Client: The target is the large ribosomal subunit protein uL24 from Archaea, possibly a single domain of it, and the binder is an antibody Fv. Residues are numbered sequentially along each chain as shown.

Target sequence: MVTSSQPRKQRKYRYNAPLHIKSKFMTANLSEDLKKKYSKRSARVIVGDVVKIMRGDHAGTEGKVREVDVKREHVTVEGVSVAKADGKEEARPIHPSNLMITKLNLEDEKRVASLERK

Starting design, heavy chain then light chain: VH: QVQLVQSGAEVKKPGSSVKVSCKASGYTSTRYLINWVRQAPGQGLEWMGWINMYSGYTYYNPKFKGRVTITADKSTSTAYMELSSLRSEDTAVYYCARERILRGMKYWGQGTTVTVSS VL: DIVMTQSPDSLAVSLGERATINCRSSQSDDDPFNSWGLEWYQQKPGQPPKLLIYKASKRHSGVPDRFSGSGSGTDFTLTISSLQAEDVAVYYCFHNDVSTGTFGGGTKVEIK

Backbone model:
């Protein structure tokens, strides 16, 4: 019958959202040192960030973010690949929820300002 | 205008402790770190630690081996630095400096001279 | 632990001439975070330090145009394009890391 939460509508909203809304789903937790310094728990992952993989086959591996795919909600990390059936290596797409940011890419002043919150 | 006013000069015996205060006045609308920096006579600058005035988190230069404690009273916008087990080589001018995160230490206190002698 | 090495220890420059101060980080060349936390400070006798440059190359407001910062990787430079009498001071680089900070040893600039 009628549900109070209506999970179908929640999934449709996220799926059809404009890119600026979808980019909010690209967040990863900050390392403990970063949380202490910036008083923030998480940040949107961008190219050039250094991340540690927290779960899965590559857990514990640290590397620089190479690509961010907001539509698919995946990133790729330097040195993180899977072997294909033909023996070739392919970059493994990783969801930001499996990442921890250990160093922030701070080249963009807008990102620096966002971390400071004025 | 932001000003940092430090407590007055102190003369201490070896083995004792000193607690230097740093009161911020003026504009305080954003999150800040208070850094503590010292300078022995004729020597360079030495970073001691910071406190995040919003969260209360601290980080210390391990050179001081737990002898330094940085605290804050947010209601008075005052930071404190306590250095224990004083030695003659702790004779220095001690500065506090307010940092906007990754924008540098713009505002400096006037300095507090601490002399450790028998 | 990061070590910041400044050179030279002292520098004598004629008025109106260029002064160049170098700072090297012990961190790896390929770490872009060296430049993002790289700051320059000026200190005159009996005064607290004064911020000149942050983020390796960004001039703090009110700092004269003759001061500029450059460099990347592990090697950074503070340049005073035309030295003025009021620029006589000790200059420090500072590496502002996530957790810690480290000052260079300082460079004393004098009029020749």
């Amino acid at each position: 019958m009628v549900t109070s939460s209506q999970p179908r509508k929640q999934r449709k909203y996220r799926y059809n959202a404009p890119l600026h809304i979808k980019s909010k789903f690209m967040t990863a937790n900050l390392s403990e040192d970063l949380k202490k310094k910036y008083s923030k728990r998480s940040a949107r992952v961008i190219v050039g960030d250094v991340v540690k993989i927290m779960r899965g086959d590559h857990a514990g591996t640290e590397g620089k973010v190479r690509e961010v795919d907001v539509k698919r909600e995946h990133v790729t990390v330097e040195g993180v690949s899977v072997a294909k059936a033909d023996g070739k290596e392919e970059a493994r797409p990783i969801h930001p929820s499996n990442l921890m940011i250990t160093k922030l890419n701070l080249e963009d002043e807008k990102r620096v300002a966002s971390l400071e919150r004025k | 205008q932001v000003q940092l006013v430090q407590s007055g000069a102190e003369v201490k015996k070896p083995g004792s402790s000193v607690k230097v205060s740093c009161k911020a006045s003026g504009y305080t609308s954003t999150r800040y770190l208070i850094n503590w920096v010292r300078q022995a006579p004729g020597q360079g600058l030495e970073w001691m630690g910071w406190i995040n005035m919003y969260s209360g988190y601290t980080y210390y230069n391990p050179k001081f081996k737990g002898r330094v404690t940085i605290t804050a009273d947010k209601s008075t916008s005052t930071a404190y630095m306590e250095l224990s087990s004083l030695r003659s080589e702790d004779t220095a001018v001690y500065y506090c400096a307010r940092e906007r995160i990754l924008r540098g230490m713009k505002y400096w206190g006037q300095g507090t001279t601490v002399t450790v002698s028998s | 632990d990061i070590v910041m090495t400044q050179s030279p220890d002292s520098l004598a420059v004629s008025l109106g001439e260029r002064a160049t101060i170098n700072c090297r980080s012990s961190q790896s060349d390929d770490d872009p975070f060296n430049s993002w936390g790289l700051e320059w400070y000026q200190q005159k006798p009996g005064q607290p330090p004064k911020l000149l440059i942050y983020k390796a190359s960004k001039r703090h407001s009110g700092v004269p145009d003759r001061f500029s910062g450059s460099g990347s990787g592990t090697d950074f430079t503070l340049t005073i394009s035309s030295l003025q009498a009021e620029d006589v001071a000790v200059y420090y680089c500072f590496h502002n890391d996530v957790s810690t900070g480290t000052f260079g040893g300082g460079t004393k600039v004098e009029i020749k």

How does the starting design sit on the target?

Consultant: Every structure here is computed, and the effect of each sequence change is inferred from how a structure prediction model scores the interface; nothing is measured. In the model, the heavy chain covers a target helix around Lys36, Lys37 and Tyr38. Its CDR-H3 reaches a second helix, where Arg100 pairs with target Glu116 and Arg103 with target Glu109 and Glu116. The light chain covers the target loop from Leu104 to Glu107, while its CDR-L3 meets target Asp33, Leu34 and Lys37.

Client: How does the light-chain Ser99 to Val design rank against the best design so far, here the start, in binding the target?

Consultant: Below the reference, by prediction. Ser99, in CDR-L3, hydrogen-bonds to target Asp33. The model finds no reliable placement for the valine version, so its new contacts can't be read. A likely reason is that valine's side chain cannot hydrogen-bond to the acid. The start remains the reference.

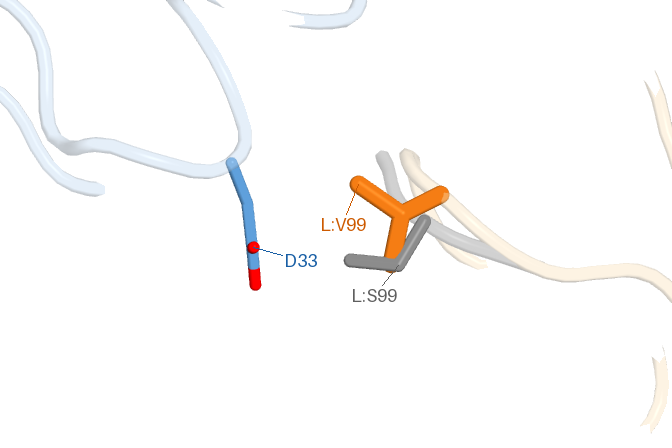
Light-chain Ser99 to Val near target Asp33, with the old side chain gray, the new one orange and the target residue blue. In every panel, a dashed line is a polar contact in that particular model; the text counts only contacts that most of the models share.

Client: Up, down or flat: what do heavy-chain Asn52 to Val, heavy-chain Tyr57 to Phe and light-chain Phe33 to Leu do to binding together?

Consultant: Down, the model predicts. In CDR-H2, the Asn52 side chain hydrogen-bonds to the backbone of target Lys36 and Lys37 and to Ser39, and Tyr57 packs against Lys36. In CDR-L1, Phe33 packs against target Leu104. The new pose is too uncertain to show what replaces these contacts. Valine cannot make asparagine's side-chain hydrogen bonds, which may contribute, but the three mutations can't be separated. The start stays in place.

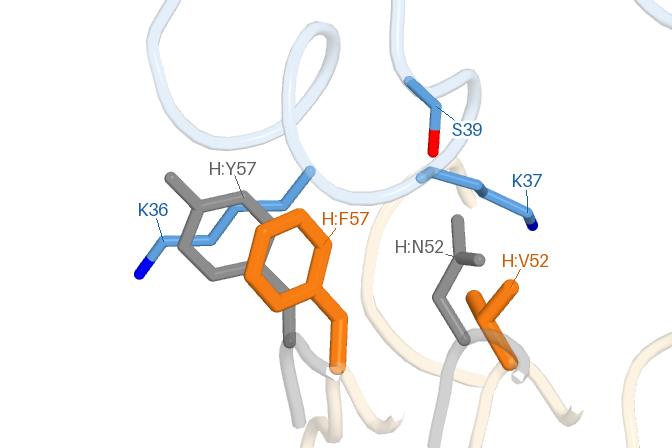
Heavy-chain Asn52 to Val and Tyr57 to Phe, with target Lys36, Lys37 and Ser39.

Client: Does heavy-chain Thr30 to Ile strengthen binding to the target?

Consultant: No, predicted binding stays about the same. Thr30, in CDR-H1, has no steady target contact. Isoleucine packs against target Glu116, the neighboring Arg31 side chain hydrogen-bonds to the backbone of target Arg117, and light-chain Lys55 packs against target Leu106. Perhaps a greasy side chain gains little beside a charged glutamate. The mutation is not kept.

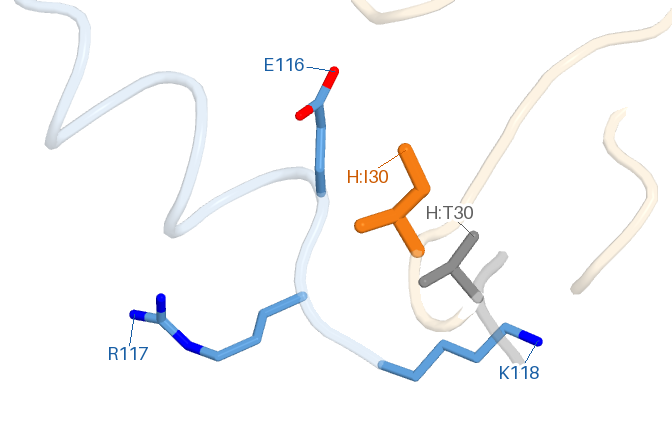
Heavy-chain Thr30 to Ile, with target Glu116, Arg117 and Lys118.

Client: Is the pair heavy-chain Arg100 to Thr and heavy-chain Leu102 to Pro a neutral change as far as binding goes?

Consultant: Yes, neutral by prediction. Both sit in CDR-H3. Arg100 loses its salt bridge with target Glu116, and threonine makes no steady contact. Leu102 packs against target Tyr38 and Leu106, whereas proline packs against Val112 and Glu116. The new packing may offset the lost charge pair, though the pair can't tell us what each mutation does. The start carries on unchanged.

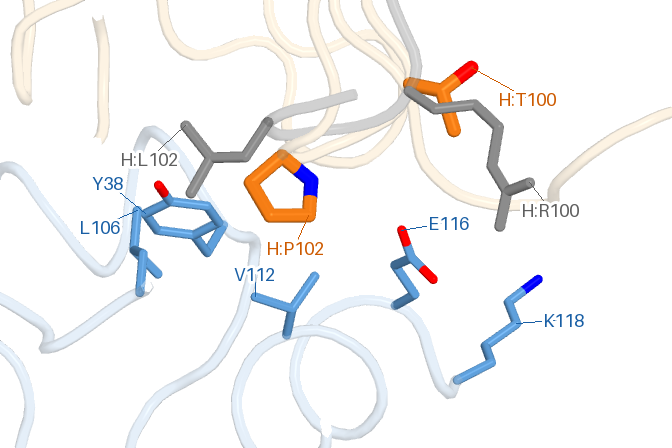
Heavy-chain Arg100 to Thr and Leu102 to Pro, with target Tyr38, Leu106, Val112, Glu116 and Lys118.

Client: Where does heavy-chain Thr30 to Leu rank against the best design so far?

Consultant: Level with the reference, as predicted. Neither Thr30 nor its leucine replacement holds a steady target contact. The one gain is elsewhere: light-chain Lys55 packs against target Leu106. With no contact of its own, the new side chain probably has little to add. The start is still the design to beat.

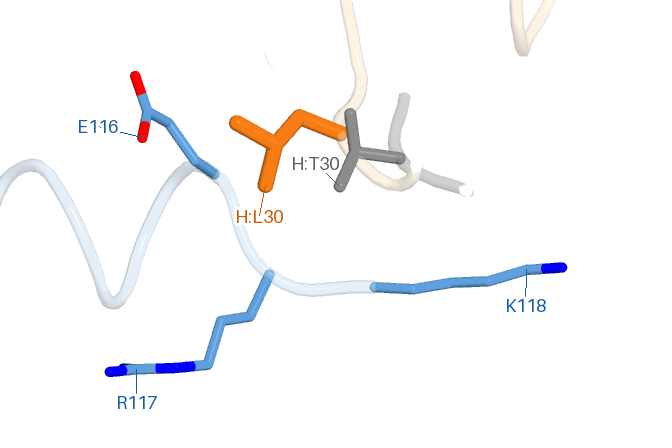
Heavy-chain Thr30 to Leu, with target Glu116, Arg117 and Lys118.

Client: Up, down or flat for heavy-chain Tyr57 to Asn, heavy-chain Ile101 to Val and light-chain Lys55 to Leu, made together?

Consultant: Flat in the prediction. Asparagine still packs against target Lys36 from CDR-H2, and valine still packs against target Tyr38 and Glu116 from CDR-H3. In CDR-L2, Lys55 gives up more: side-chain hydrogen bonds to the backbone of target Leu106 and Glu107, packing on Glu107 and a salt bridge with Glu109. Leucine only packs against Leu106. The contacts don't explain why that loss costs nothing overall. None of the three is kept.

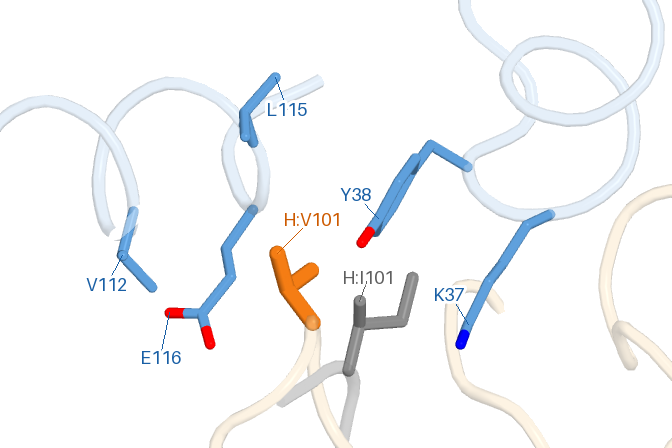
Heavy-chain Ile101 to Val, with target Lys37, Tyr38, Val112, Leu115 and Glu116.

Client: Does changing light-chain Trp36 to Gln and light-chain Val98 to Ile strengthen binding?

Consultant: Yes, it is predicted to strengthen binding. Trp36, in CDR-L1, packs against target Asn105, Leu106 and Glu107. Glutamine's side chain instead hydrogen-bonds to the backbone of Leu104 and Leu106 while still packing on Leu106. In CDR-L3, isoleucine keeps valine's packing on target Asp33 and Leu34 and its backbone hydrogen bond to Lys37. Heavy-chain Ile101 gains packing on target Leu115, while heavy-chain Leu102 loses Tyr38. A polar side chain may suit the exposed loop backbone, but credit can't be divided. Both mutations carry forward.

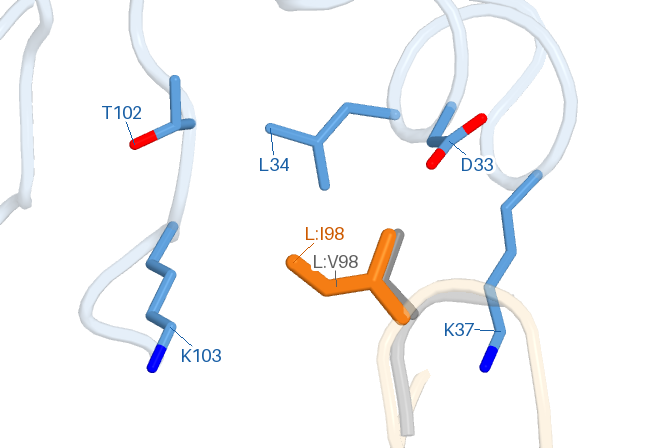
Light-chain Val98 to Ile, with target Asp33, Leu34, Lys37, Thr102 and Lys103.

Client: Is light-chain Ile98 to Tyr, made on that new best, a neutral change?

Consultant: No, it is predicted to be detrimental. Ile98 packs against target Asp33 and Leu34 and makes a backbone hydrogen bond to Lys37. Tyrosine packs against Leu34, Tyr38 and Lys103, and its side chain hydrogen-bonds to the backbone of Leu104, but the Asp33 and Lys37 contacts go. Its bulk may not fit the space isoleucine fills. Ile98 stays.

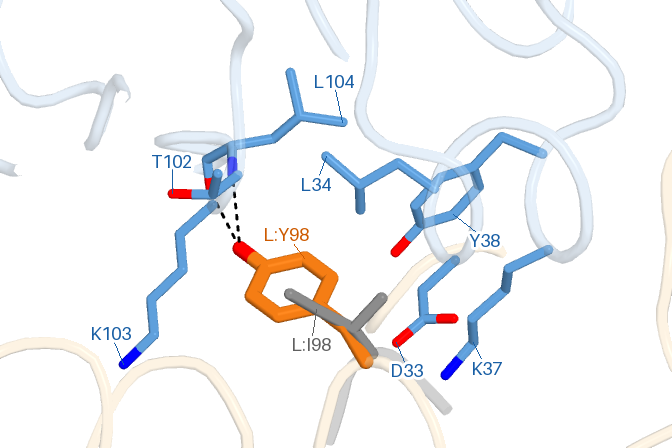
Light-chain Ile98 to Tyr, with target Asp33, Leu34, Lys37, Tyr38, Thr102, Lys103 and Leu104.

Client: How does the design with heavy-chain Ile101 to His and light-chain Asp29 to Trp rank?

Consultant: Far below the reference, by prediction. Ile101, in CDR-H3, packs against target Tyr38, Val112, Leu115 and Glu116, and Asp29, in CDR-L1, forms a salt bridge with target Lys103. The predicted pose is not dependable enough to read either replacement. Polar histidine may suit this largely greasy patch poorly, but the loss of Asp29's charge could matter too. Neither mutation is kept.

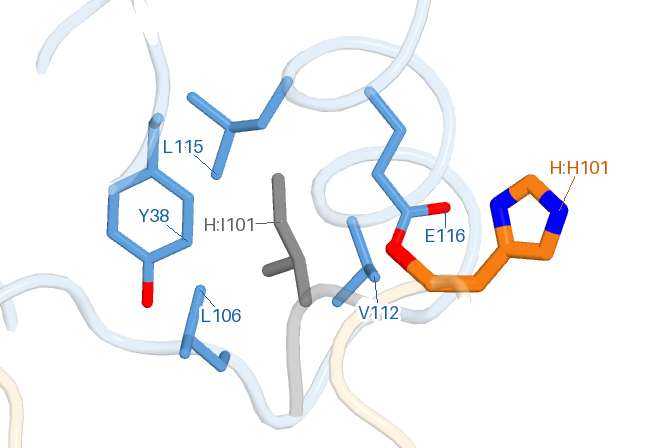
Heavy-chain Ile101 to His, with target Tyr38, Leu106, Val112, Leu115 and Glu116.

Client: Up, down or flat: heavy-chain Leu102 to Gly?

Consultant: Up, according to the prediction. In the best design so far, this CDR-H3 leucine packs only against target Leu106, and glycine leaves just a trace of that contact. The contacts don't explain the gain; relief from a bulky side chain is one possibility. As a single mutation, it can take the credit, and Gly102 carries forward.

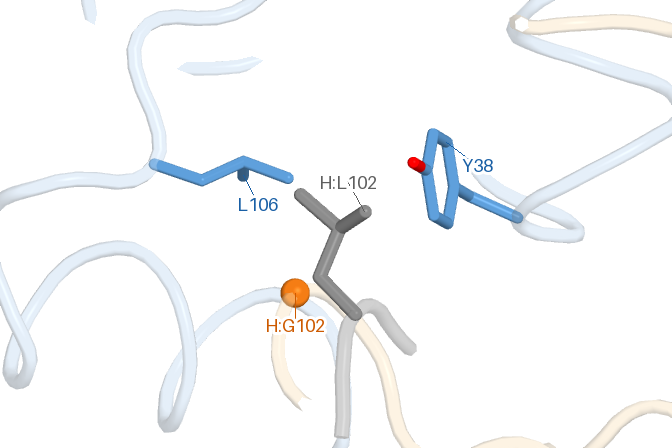
Heavy-chain Leu102 to Gly, with target Tyr38 and Leu106.

Client: Does the set of heavy-chain Trp50 to Phe, Tyr59 to Arg and Arg100 to Glu strengthen binding?

Consultant: No, predicted binding gets much weaker. In CDR-H2, phenylalanine keeps tryptophan's packing on target Lys37, and Arg59 gains a salt bridge with target Asp33 where Tyr59 has no steady contact. In CDR-H3, Arg100's salt bridge with target Glu116 gives way to Glu100 near that same acid. Heavy-chain Tyr57, light-chain Asp31 and light-chain Lys55 gain contacts with Lys37, Lys103 and Glu107 respectively, but light-chain Asn96 loses its hydrogen bond to Lys37. Like charges at position 100 are a plausible cause, though not an isolated one. The best design so far is unchanged.

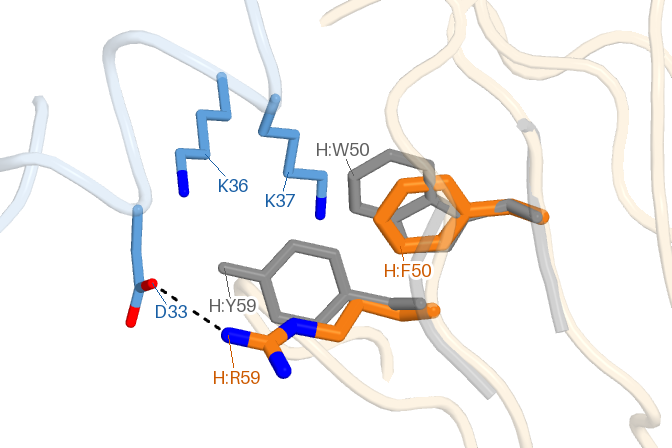
Heavy-chain Trp50 to Phe and Tyr59 to Arg, with target Asp33, Lys36 and Lys37.

Client: Is heavy-chain Leu33 to Arg with light-chain Ile98 to Thr a neutral change?

Consultant: No, it is predicted to be strongly detrimental. Leu33, in CDR-H1, packs against target Lys37. Ile98 packs against target Asp33 and Leu34, with its backbone hydrogen-bonding to Lys37. The model can't place the new side chains reliably. Arginine would bring positive charge towards a lysine, a possible problem, but the threonine change is tangled up with it. Leu33 and Ile98 both stay.

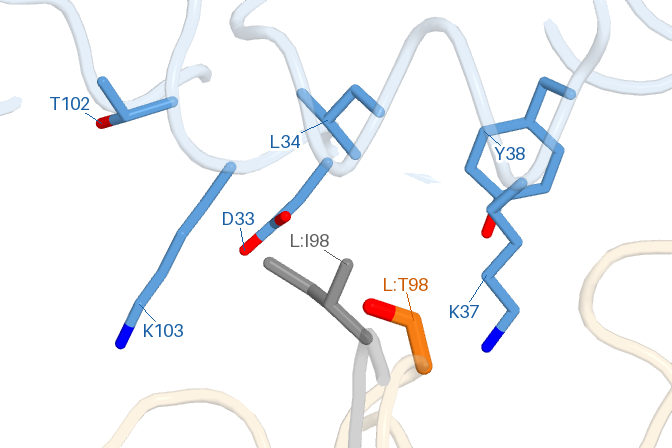
Light-chain Ile98 to Thr, laid onto the earlier design's pose, with target Asp33, Leu34, Lys37, Tyr38, Thr102 and Lys103.

Client: Where does light-chain Asp29 to Glu with light-chain Ser99 to Lys rank?

Consultant: Above the reference, the model predicts. Neither Asp29 nor its glutamate replacement shows a steady contact here. Ser99 has none either in this design, but Lys99 packs against target Asp33 and forms a salt bridge with it. Light-chain Asp31 also gains a salt bridge with target Lys103. The opposite charges at Lys99 and Asp33 probably help, although the mutations arrive together. Both carry forward.

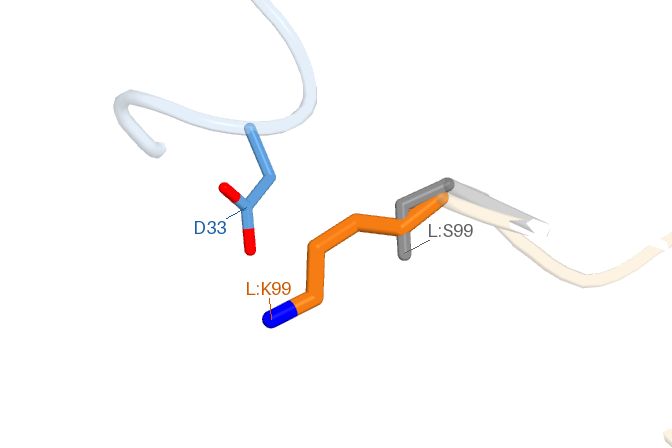
Light-chain Ser99 to Lys, with target Asp33.

Client: Up, down or flat for heavy-chain Met53 to Pro, heavy-chain Tyr57 to Asp and light-chain Pro32 to Leu?

Consultant: Up, by prediction. Position 53 in CDR-H2 has no steady contact before or after, and Asp57 still packs against target Lys36. In CDR-L1, Pro32 touches nothing steadily, while Leu32 packs against target Gly48, Asn105 and Glu107. In CDR-H1, Thr28 gains a backbone hydrogen bond to Lys118, Thr30 packs on Glu116 and Arg31 on Ser39. Heavy-chain Ile101 loses Leu106, light-chain Asp31 its Lys103 salt bridge, and light-chain Ile98 its backbone bond to Lys37. Leucine's added packing may help, but no single mutation earns the credit. All three carry forward.

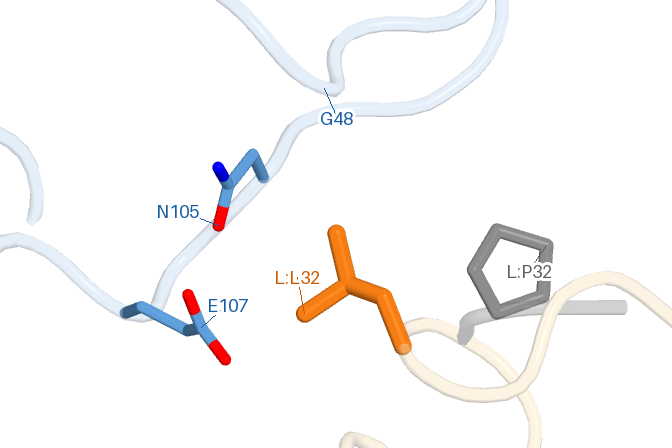
Light-chain Pro32 to Leu, with target Gly48, Asn105 and Glu107 and the old binder laid onto the new pose.

Client: Do heavy-chain Arg31 to Ser, Leu33 to Asn and Ser55 to Asn strengthen binding?

Consultant: No, predicted binding stays about the same. Arg31 packs against target Ser39, Lys40, Glu116 and Lys118, its side chain hydrogen-bonds to the backbone of Ser39, and it shares a backbone-to-backbone hydrogen bond with Glu116. It also sits near like-charged Lys40. Ser31 keeps no steady contact, and Asn33 has only a faint touch on Lys37. In CDR-H2, Asn55's side chain adds hydrogen bonds to Ser39 and the backbone of Lys36. Trp50 gains Lys36 and Ile101 gains Leu106, while Thr28 and Thr30 lose their contacts. The new hydrogen bonds may offset the losses. None of the three is kept.

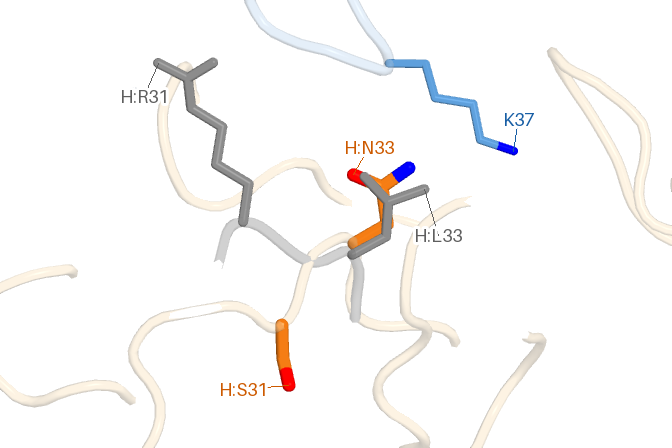
Heavy-chain Arg31 to Ser and Leu33 to Asn, with target Lys37 and the old binder laid onto the new pose.

Client: Is heavy-chain Arg31 to Ser with heavy-chain Ser55 to Asn, leaving Leu33 alone, a neutral change?

Consultant: Yes, neutral by prediction. Ser31 keeps the backbone-to-backbone hydrogen bond with target Glu116 and adds one from its side chain to that residue's backbone, but loses arginine's wider packing. Asn55 again bonds to Ser39 and the backbone of Lys36. Trp50 gains packing on Lys36, while light-chain Phe33 loses Asn105. As before, Asn55 may make up for what Arg31 gave. Arg31 and Ser55 stay.

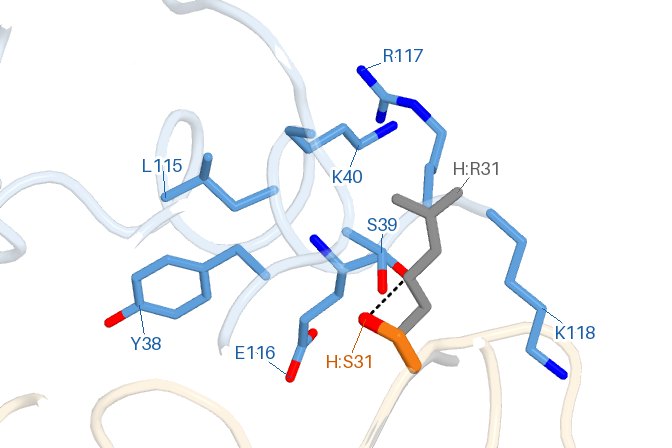
Heavy-chain Arg31 to Ser, with target Tyr38, Ser39, Lys40, Leu115, Glu116, Arg117 and Lys118.

Client: Which design comes out best overall?

Consultant: The one with heavy-chain Met53 to Pro, Tyr57 to Asp and Leu102 to Gly, and light-chain Asp29 to Glu, Pro32 to Leu, Trp36 to Gln, Val98 to Ile and Ser99 to Lys. It is predicted to bind far better than the start, with a confident modelled interface. Whether it really binds is unknown.

Final design, heavy chain then light chain: VH: QVQLVQSGAEVKKPGSSVKVSCKASGYTSTRYLINWVRQAPGQGLEWMGWINPYSGDTYYNPKFKGRVTITADKSTSTAYMELSSLRSEDTAVYYCARERIGRGMKYWGQGTTVTVSS VL: DIVMTQSPDSLAVSLGERATINCRSSQSEDDLFNSQGLEWYQQKPGQPPKLLIYKASKRHSGVPDRFSGSGSGTDFTLTISSLQAEDVAVYYCFHNDIKTGTFGGGTKVEIK

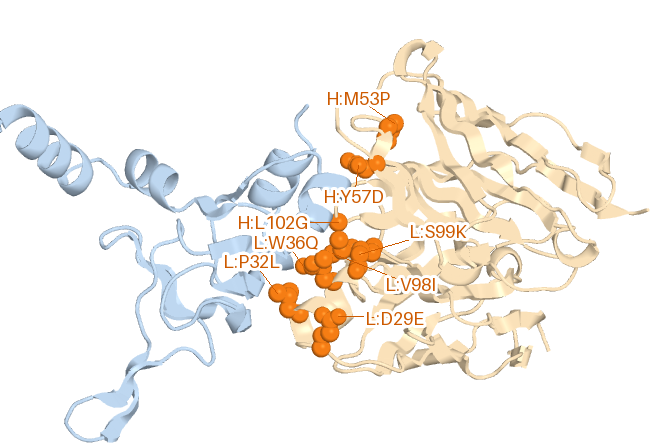
The whole final complex, with the target pale blue, the binder pale orange and the side chains that differ from the start shown as orange spheres.

Client: What does this target want from a binder?

Consultant: The predictions favor matching its charges. Light-chain position 99 seems to want a side chain that can engage target Asp33: lysine appears in a winning pair, and valine alone does worse. In the final model, light-chain Glu29 pairs with Lys103 and Asp30 with Lys64, while heavy-chain Glu99 pairs with Lys37 and Arg103 with Glu109. Heavy-chain Arg100 pairs with Glu116; glutamate there belongs to a much weaker trio, yet threonine is tolerated alongside Leu102 to Pro, so avoiding negative charge looks more important than keeping arginine.

Light-chain position 98 favors a mid-sized greasy residue such as isoleucine; tyrosine does worse alone, and threonine falls in a failing pair. Heavy-chain 101 also looks suited to isoleucine or valine, with histidine suspect. Light-chain Leu32 and Gln36 serve the target's 104 to 107 loop through packing and backbone hydrogen bonds, though their separate value is untested. Heavy-chain Asn52 is worth keeping for its hydrogen bonds, with the same doubt.

Bulk is not always useful: glycine beats leucine at heavy-chain 102. Heavy-chain 30 gains nothing from larger greasy residues, and heavy-chain 31 can lose arginine when Asn55 is added. At heavy-chain 33, leucine or asparagine looks safer than arginine, which would sit near Lys37. Extra contacts alone are a poor guide, since several designs gain them without any predicted improvement.